# Antibody variants against diaminopimelate decarboxylase

An arginine in the target's last helix is the most distinctive residue of this site, meeting both the heavy and light chains of an antibody Fv. The target is diaminopimelate decarboxylase from Actinomycetes, possibly a single domain of it. All structures and binding effects described here are computed predictions, and none has been measured.

Target sequence: MASMTWDTEFECVIRCYLPSLDMDAPLDPDLVLSAFGLDSIGMVGLIASLEQMYGVVFPDEELVPANFATPRAAWATVTSLIAADRLAG

Starting design: VH: QVQLVQSGAEVKKPGASVKVSCKASGYTFTDYHIEWVRQAPRQGLEWMGEIKPKNGFARLNQKFKDRVTMTRDTSTSTVYMELSSLRSEDTAVYYCARDEYYQGMAYWGQGTLVTVSS VL: DIVMTQTPLSLSVTPGQPASISCRSSQSVLLINGYKGLYWYLHKPGQPPQLLIYEISKRYSGVPDRFSGSGSGTDFTLKISRVEAEDVGVYYCMQLDPLTLTFGGGTKVEIK

In silico complex, binder last:
């Protein structure tokens, strides 16, 4: 399965919100984030961290559990917003 | 009558820094992103990064991440690109360009030659 | 990292004849929102680069209709139906990725 490659900064931010993931374990694109410690409070922090890091603002319709269920989903959501920002006229 | 006017040519020694300015006129400065693109002699075009004048956020090509700073001054409608720890391979013409969103880069500055030599 | 490969590296064309330039990307140009981030620029001697084509095939304002772009997936082509003296320069494809802009290596077009 080909996955979108994220940068090192994205990986570091995600791992900060996964207390149950060993530091040596790979961040699988399909890893269920809630199973490794991401809870509701963590989700708010993760969203704020991604907004700051990538210069985006998540609109309310993007703040749904599916968009942050896995690293793949979170990365896709971030890159969609970056693209929309570049293409908005 | 969109216009981007860049600062003049620079000659620098290895290890120094250079700061190139790009003054925008003819439009609302904060409405458009500014890209920086360079071309070394006999080389192709290379994207260095972009800046959002509205909030100052810059996104940089990873190749230059540790050596490039991009800033803007909204009171003078000017963006700046600073490249530090200069090497001879940084000799190039540096361009700023206004990003037309989905249409690409349609308005370019005249270019600034930076020469790095001992 | 995205790699954009252009062929040929140079092209010598008799005035009035067609020219064709190929660009291949290591990744699809389709963005999540459906936009196709593939562009063509011309860099003439002594001038800044100029935008020719956006979204694979759309001509920027003022670009003559002898320029046309086509392609899909990872393979793209710029065609000039009849090359004129003012078309001399280096042509670059460029891909827009959400984080980066990546230029191809360039194709030099000359009149013979």

Numbering runs sequentially along each chain, with no antibody scheme, and the arginine is target Arg86. Antibody residues are labelled heavy or light. Each variant is made from, and compared with, the incumbent, meaning the best design so far.

1. What follows from asparagine in place of heavy Gly56, a CDR-H2 residue with no lasting target contact? Result: Predicted binding is essentially unchanged, and the starting design remains the incumbent. The asparagine also fails to engage the target, which probably explains the tolerance. Elsewhere, light Ile32 leaves target Ala76.

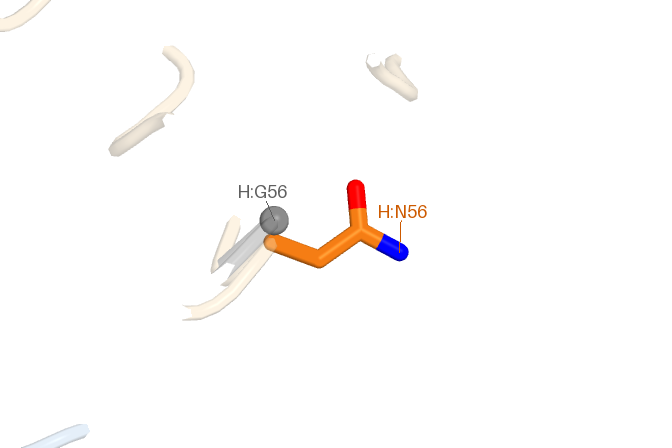
Asparagine (orange) in place of heavy Gly56 (gray), with no target residue (blue in other close-ups) near enough to be drawn. In every panel, a dashed line is a polar contact in that particular model; the discussion ignores those that don't recur across predictions.

2. Heavy Arg59 in CDR-H2 hydrogen-bonds to the backbone of target Tyr54 and lies near the like charge of target Arg86. How does serine fare in its place? Result: A large predicted loss rules it out. The complex cannot be modelled reliably, so the new contacts are unknown. Arginine's long reach to the backbone may be worth more than any relief from repulsion.

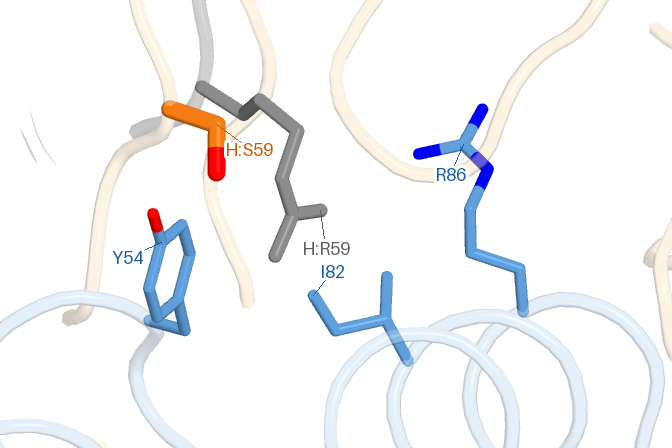
Serine in place of heavy Arg59, with target Tyr54, Ile82 and Arg86.

3. Heavy Tyr101 in CDR-H3 lies against target Arg86, Leu87, Ala88 and Gly89. What does proline do in its place? Result: This variant is expected to be a much stronger binder and becomes the incumbent. Proline touches only target Ala88, but heavy His33 now meets target Asp85 and Gly89, forming a backbone-to-backbone hydrogen bond with the latter. Light Ile32 loses target Ala76, and light Leu96 loses target Arg86. A smaller, more rigid residue may let the target's tail settle against CDR-H1.

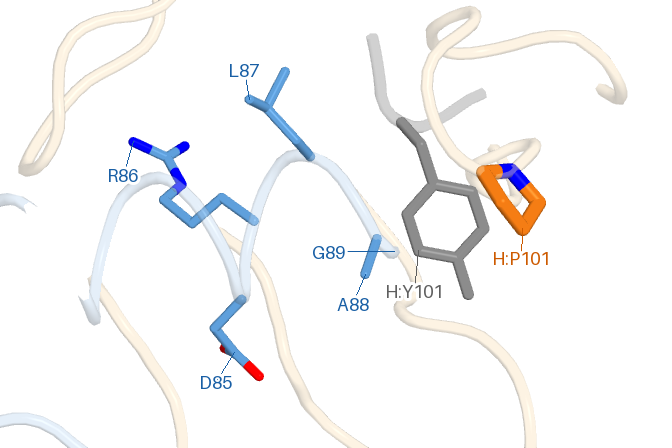
Proline in place of heavy Tyr101, with target Asp85 through Gly89.

4. Heavy Lys52 in CDR-H2 forms a salt bridge with target Asp85 and a hydrogen bond to the backbone of target Gly55. What happens with glutamine in its place? Result: The predicted effect is strongly negative, and lysine stays. No dependable bound arrangement emerges. Glutamine can donate hydrogen bonds but has no charge, so the missing salt bridge is a likely cause.

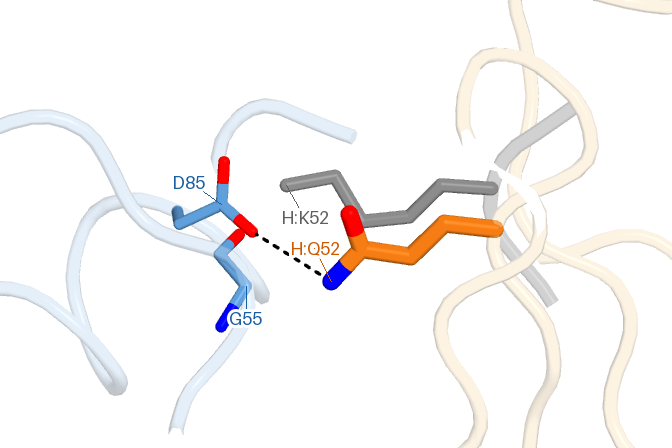
Glutamine in place of heavy Lys52, with target Gly55 and Asp85.

5. What comes of arginine in place of light Leu96, which reaches from CDR-L3 to target Leu87? Result: The modelled interface deteriorates, so leucine is retained. The new positive charge sits close to target Arg86 and probably repels it. Heavy His33 also loses target Gly89, although it gains a hydrogen bond to target Asp85 and contact with target Arg86.

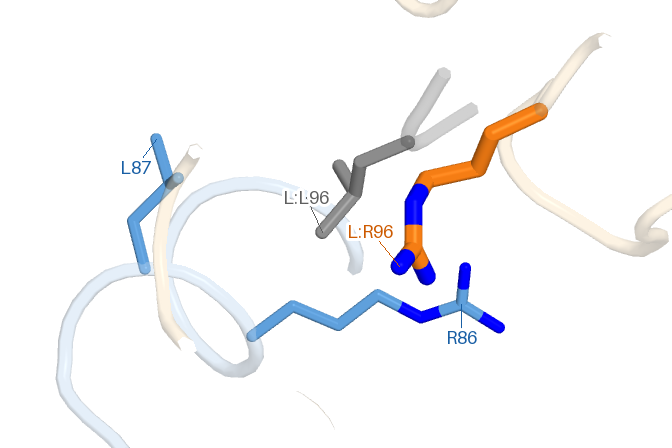
Arginine in place of light Leu96, with target Arg86 and Leu87.

6. Light Pro98 in CDR-L3 rests on target Thr79 and Ile82, while its backbone hydrogen-bonds to target Arg86. How does alanine compare? Result: The predicted effect is neutral, and proline stays. Alanine gives up target Ile82 but keeps the other interactions, suggesting that the ring is dispensable.

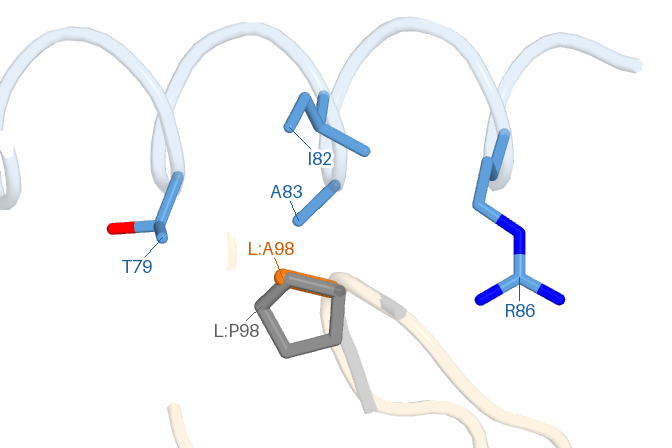
Alanine in place of light Pro98, with target Thr79, Ile82, Ala83 and Arg86.

7. Heavy Tyr102 in CDR-H3 touches target Leu87 and Ala88 and shares a backbone hydrogen bond with that leucine. What does lysine do in its place? Result: Predicted binding holds level, and the incumbent stands. Lysine keeps only the packing against target Leu87. Heavy His33 loses target Gly89, but new contacts, including heavy Pro101 with that glycine, may compensate.

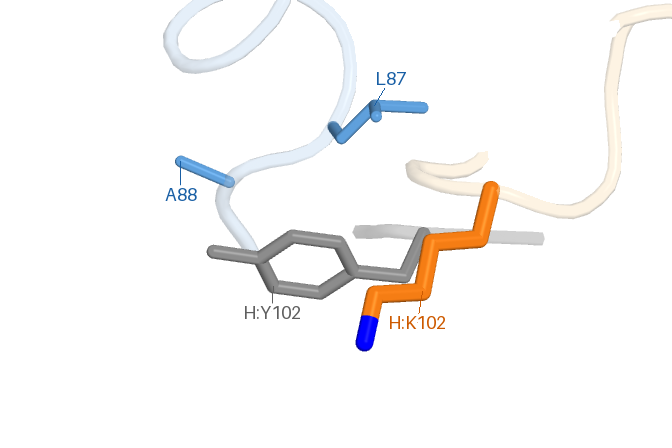
Lysine in place of heavy Tyr102, with target Leu87 and Ala88.

8. What follows from asparagine in place of heavy Asp99, a CDR-H3 residue that just grazes target Gly89? Result: The mutation is predicted to stabilize the complex and is carried forward. Asparagine hydrogen-bonds to the backbone of target Arg86 and sits against target Gly89, while light Leu96 regains target Arg86. The amide probably helps by donating a hydrogen bond that aspartate cannot. Removing negative charge near the target's C-terminus may also contribute.

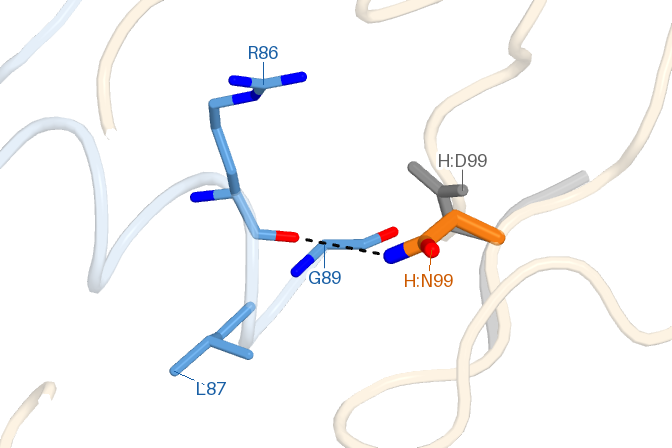
Asparagine in place of heavy Asp99, with target Arg86, Leu87 and Gly89.

9. Heavy Phe57 in CDR-H2 covers target Met53, Tyr54 and Gly55. How does glycine fare in its place? Result: The variant is expected to be a much weaker binder and is set aside. Glycine makes no persistent target contact, and a new salt bridge between heavy Arg59 and target Asp85 does not make up the difference. The likely cost is lost aromatic packing, perhaps compounded by a looser loop.

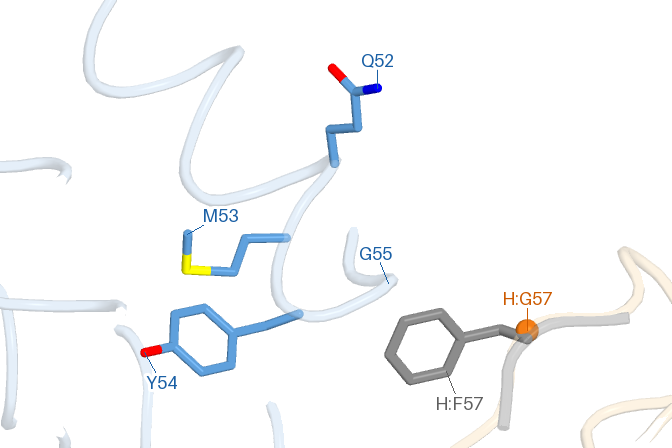
Glycine in place of heavy Phe57, with target Gln52 through Gly55.

10. Light Leu101 in CDR-L3 only brushes target Arg86. What happens with threonine in its place? Result: The modelled interface improves, making this variant the incumbent. Threonine hydrogen-bonds to target Arg86, which in turn loses its bond to the light Pro98 backbone and its packing with heavy Arg59. A small hydroxyl-bearing side chain plausibly suits the charged guanidinium group better than a hydrocarbon does.

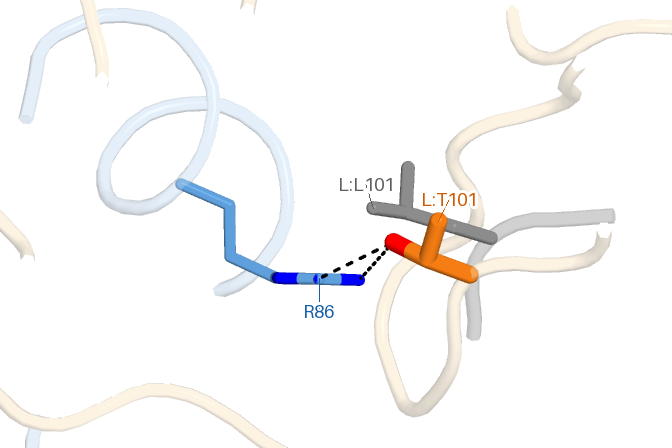
Threonine in place of light Leu101, with target Arg86.

11. Light Ile32 in CDR-L1 now contacts target Ala83, Ala84 and Leu87. What does serine do in its place? Result: There is no clear predicted gain or loss, and isoleucine remains. Serine trades those nonpolar contacts for a hydrogen bond to target Ser80, apparently an even exchange.

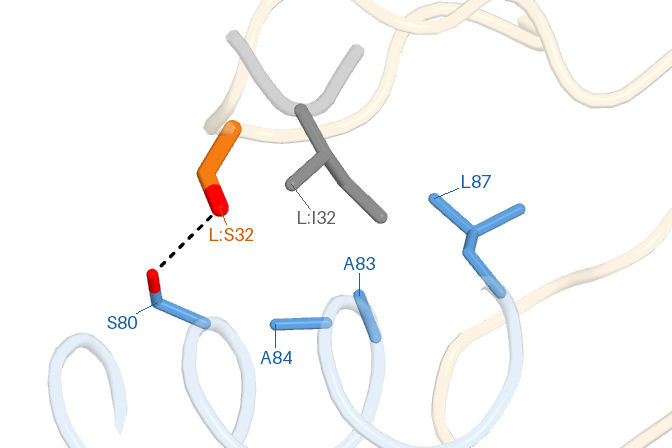
Serine in place of light Ile32, with target Ser80, Ala83, Ala84 and Leu87.

12. What comes of glycine in place of light Leu99, a CDR-L3 residue that leans on target Tyr54 and Trp75? Result: The variant is expected to bind about as well as the incumbent, which is kept. Glycine loses both aromatic partners and only skims target Arg86, against which heavy Arg59 packs again. The contacts do not readily explain why the loss is tolerated.

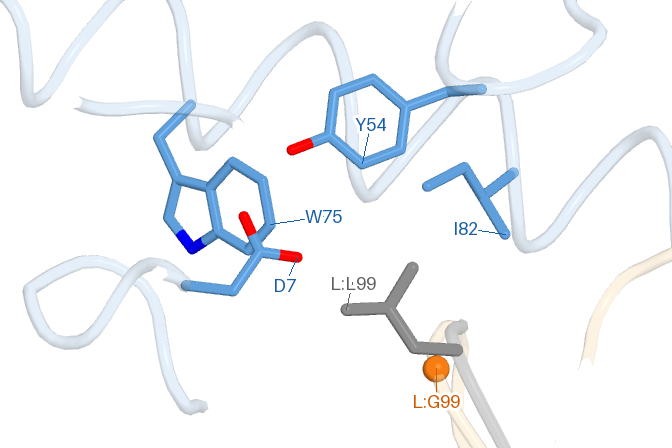
Glycine in place of light Leu99, with target Asp7, Tyr54, Trp75 and Ile82.

13. How does valine fare in place of heavy Phe57, whose ring spans target Met53, Tyr54 and Gly55? Result: It is predicted to destabilize the complex and is not adopted. Valine reaches only target Gly55, and light Leu99 shifts from target Tyr54 to target Ile82. Hydrophobic character alone seems insufficient without the breadth of the ring.

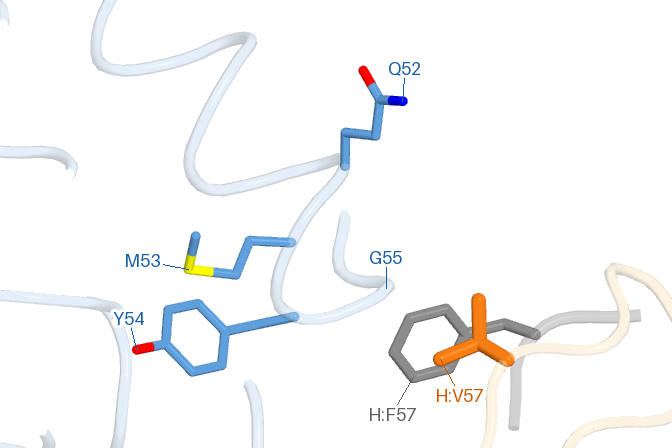
Valine in place of heavy Phe57, with target Gln52 through Gly55.

14. What happens with arginine in place of heavy Tyr102, which touches target Leu87 and Ala88 and bonds to the former's backbone? Result: The modelled interface is about as good as before, so tyrosine stays. Arginine loses target Ala88 but preserves both interactions with target Leu87. Heavy Asn99 bonds to the target Arg86 backbone and light Leu31 meets target Ala83, possibly offsetting the loss.

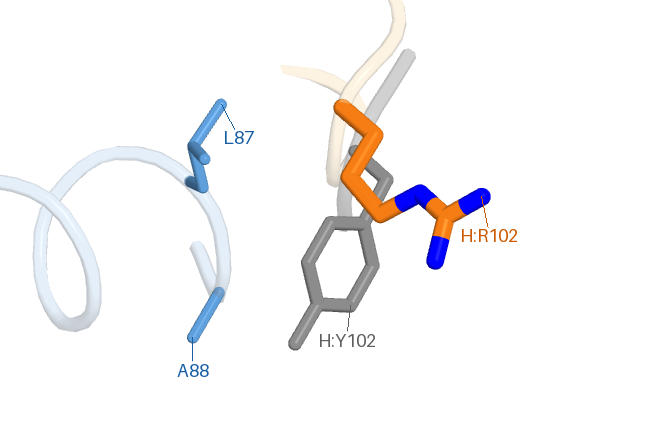
Arginine in place of heavy Tyr102, with target Leu87 and Ala88.

15. How does tryptophan compare in place of heavy Tyr102, against the same target Leu87 and Ala88? Result: The predicted effect is negligible, leaving the incumbent unchanged. Tryptophan reproduces the contacts of tyrosine. Together with lysine and arginine, it suggests that various large side chains can serve beside target Leu87.

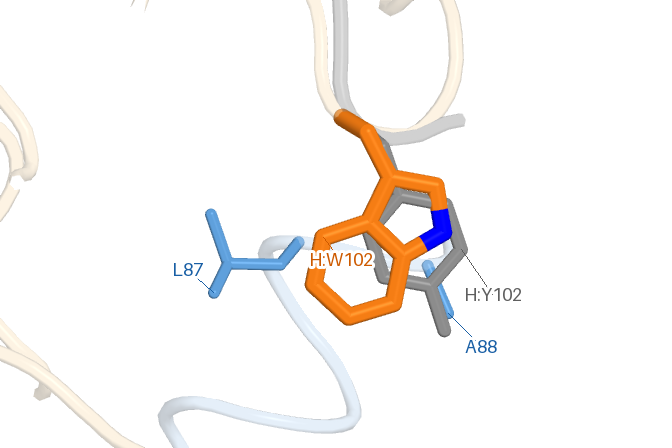
Tryptophan in place of heavy Tyr102, with target Leu87 and Ala88.

16. Light Ser28 in CDR-L1 has no regular partner on the target. What does lysine do in its place? Result: Expected binding is much the same, and serine is retained. Light Leu31 picks up target Ala83, but lysine itself finds no stable partner, probably because it lies outside the binding surface.

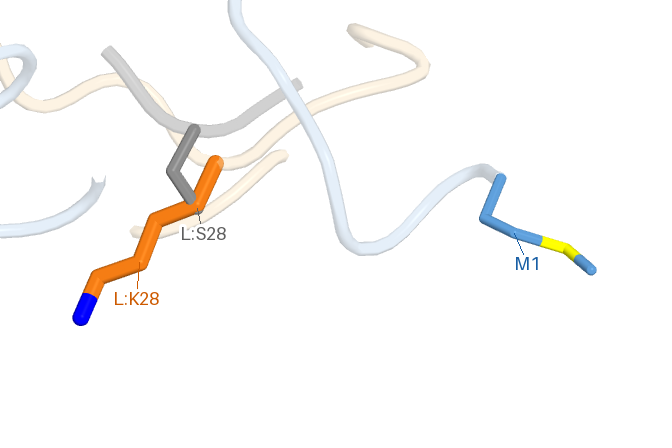
Lysine in place of light Ser28, with target Met1.

17. What follows from serine in place of heavy Phe57, the ring over target Met53, Tyr54 and Gly55? Result: The predicted effect is negative, and phenylalanine stays. Serine holds no lasting contact, although heavy Arg59 and Asn99 gain interactions with target Arg86. Lost packing probably underlies the serine, valine and glycine outcomes alike, with flexibility perhaps adding to glycine's larger penalty.

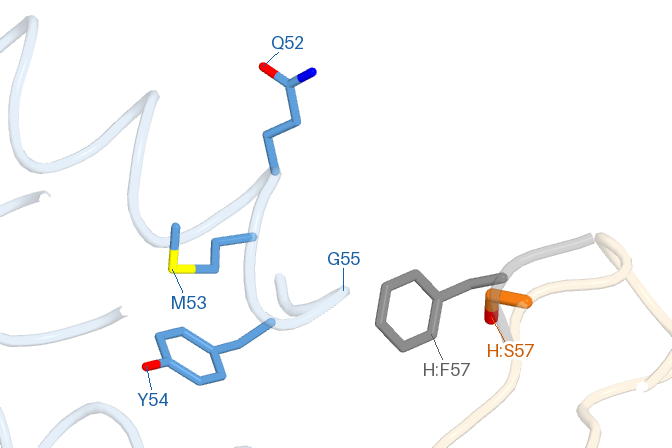
Serine in place of heavy Phe57, with target Gln52 through Gly55.

The best design overall is variant 10, with proline in place of heavy Tyr101, asparagine in place of heavy Asp99 and threonine in place of light Leu101. Its interface is modelled with confidence, and it is expected to be a much stronger binder than the starting design.

Final design: VH: QVQLVQSGAEVKKPGASVKVSCKASGYTFTDYHIEWVRQAPRQGLEWMGEIKPKNGFARLNQKFKDRVTMTRDTSTSTVYMELSSLRSEDTAVYYCARNEPYQGMAYWGQGTLVTVSS VL: DIVMTQTPLSLSVTPGQPASISCRSSQSVLLINGYKGLYWYLHKPGQPPQLLIYEISKRYSGVPDRFSGSGSGTDFTLKISRVEAEDVGVYYCMQLDPLTTTFGGGTKVEIK

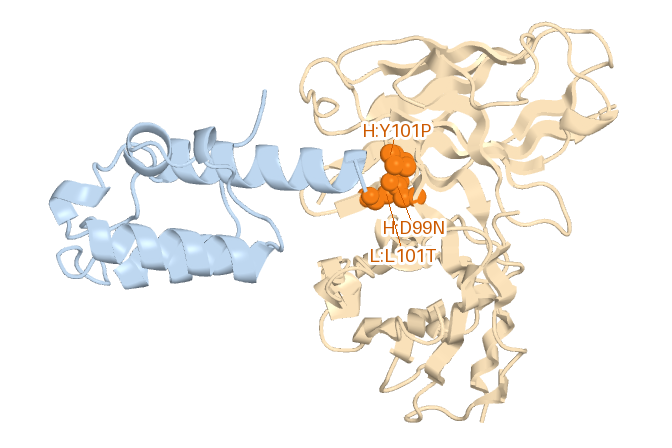
The whole final complex, with the target pale blue, the antibody pale orange and side chains that differ from the start as orange spheres.

The predictions favor a binder that surrounds target Arg86 with hydrogen-bond acceptors. Heavy Glu50 supplies a salt bridge, light Thr101 a hydroxyl, and light Asp97 and Thr100 their backbones, while heavy Trp47 and light Leu96 pack alongside. At the target's tail, they favor a neutral amide at heavy position 99 and a compact proline at heavy position 101, with heavy His33 meeting target Gly89.

Around target Met53 to Gly55, the preferred side chains are a broad aromatic at heavy position 57, an arginine reaching the backbone from heavy position 59, and a lysine at heavy position 52 that also pairs with target Asp85. Heavy positions 56 and 102 and light positions 28, 32, 98 and 99 tolerate the mutations tried. The predictions argue against shrinking heavy Phe57, replacing heavy Lys52 or Arg59 with shorter neutral residues, and placing a positive charge beside target Arg86 at light position 96.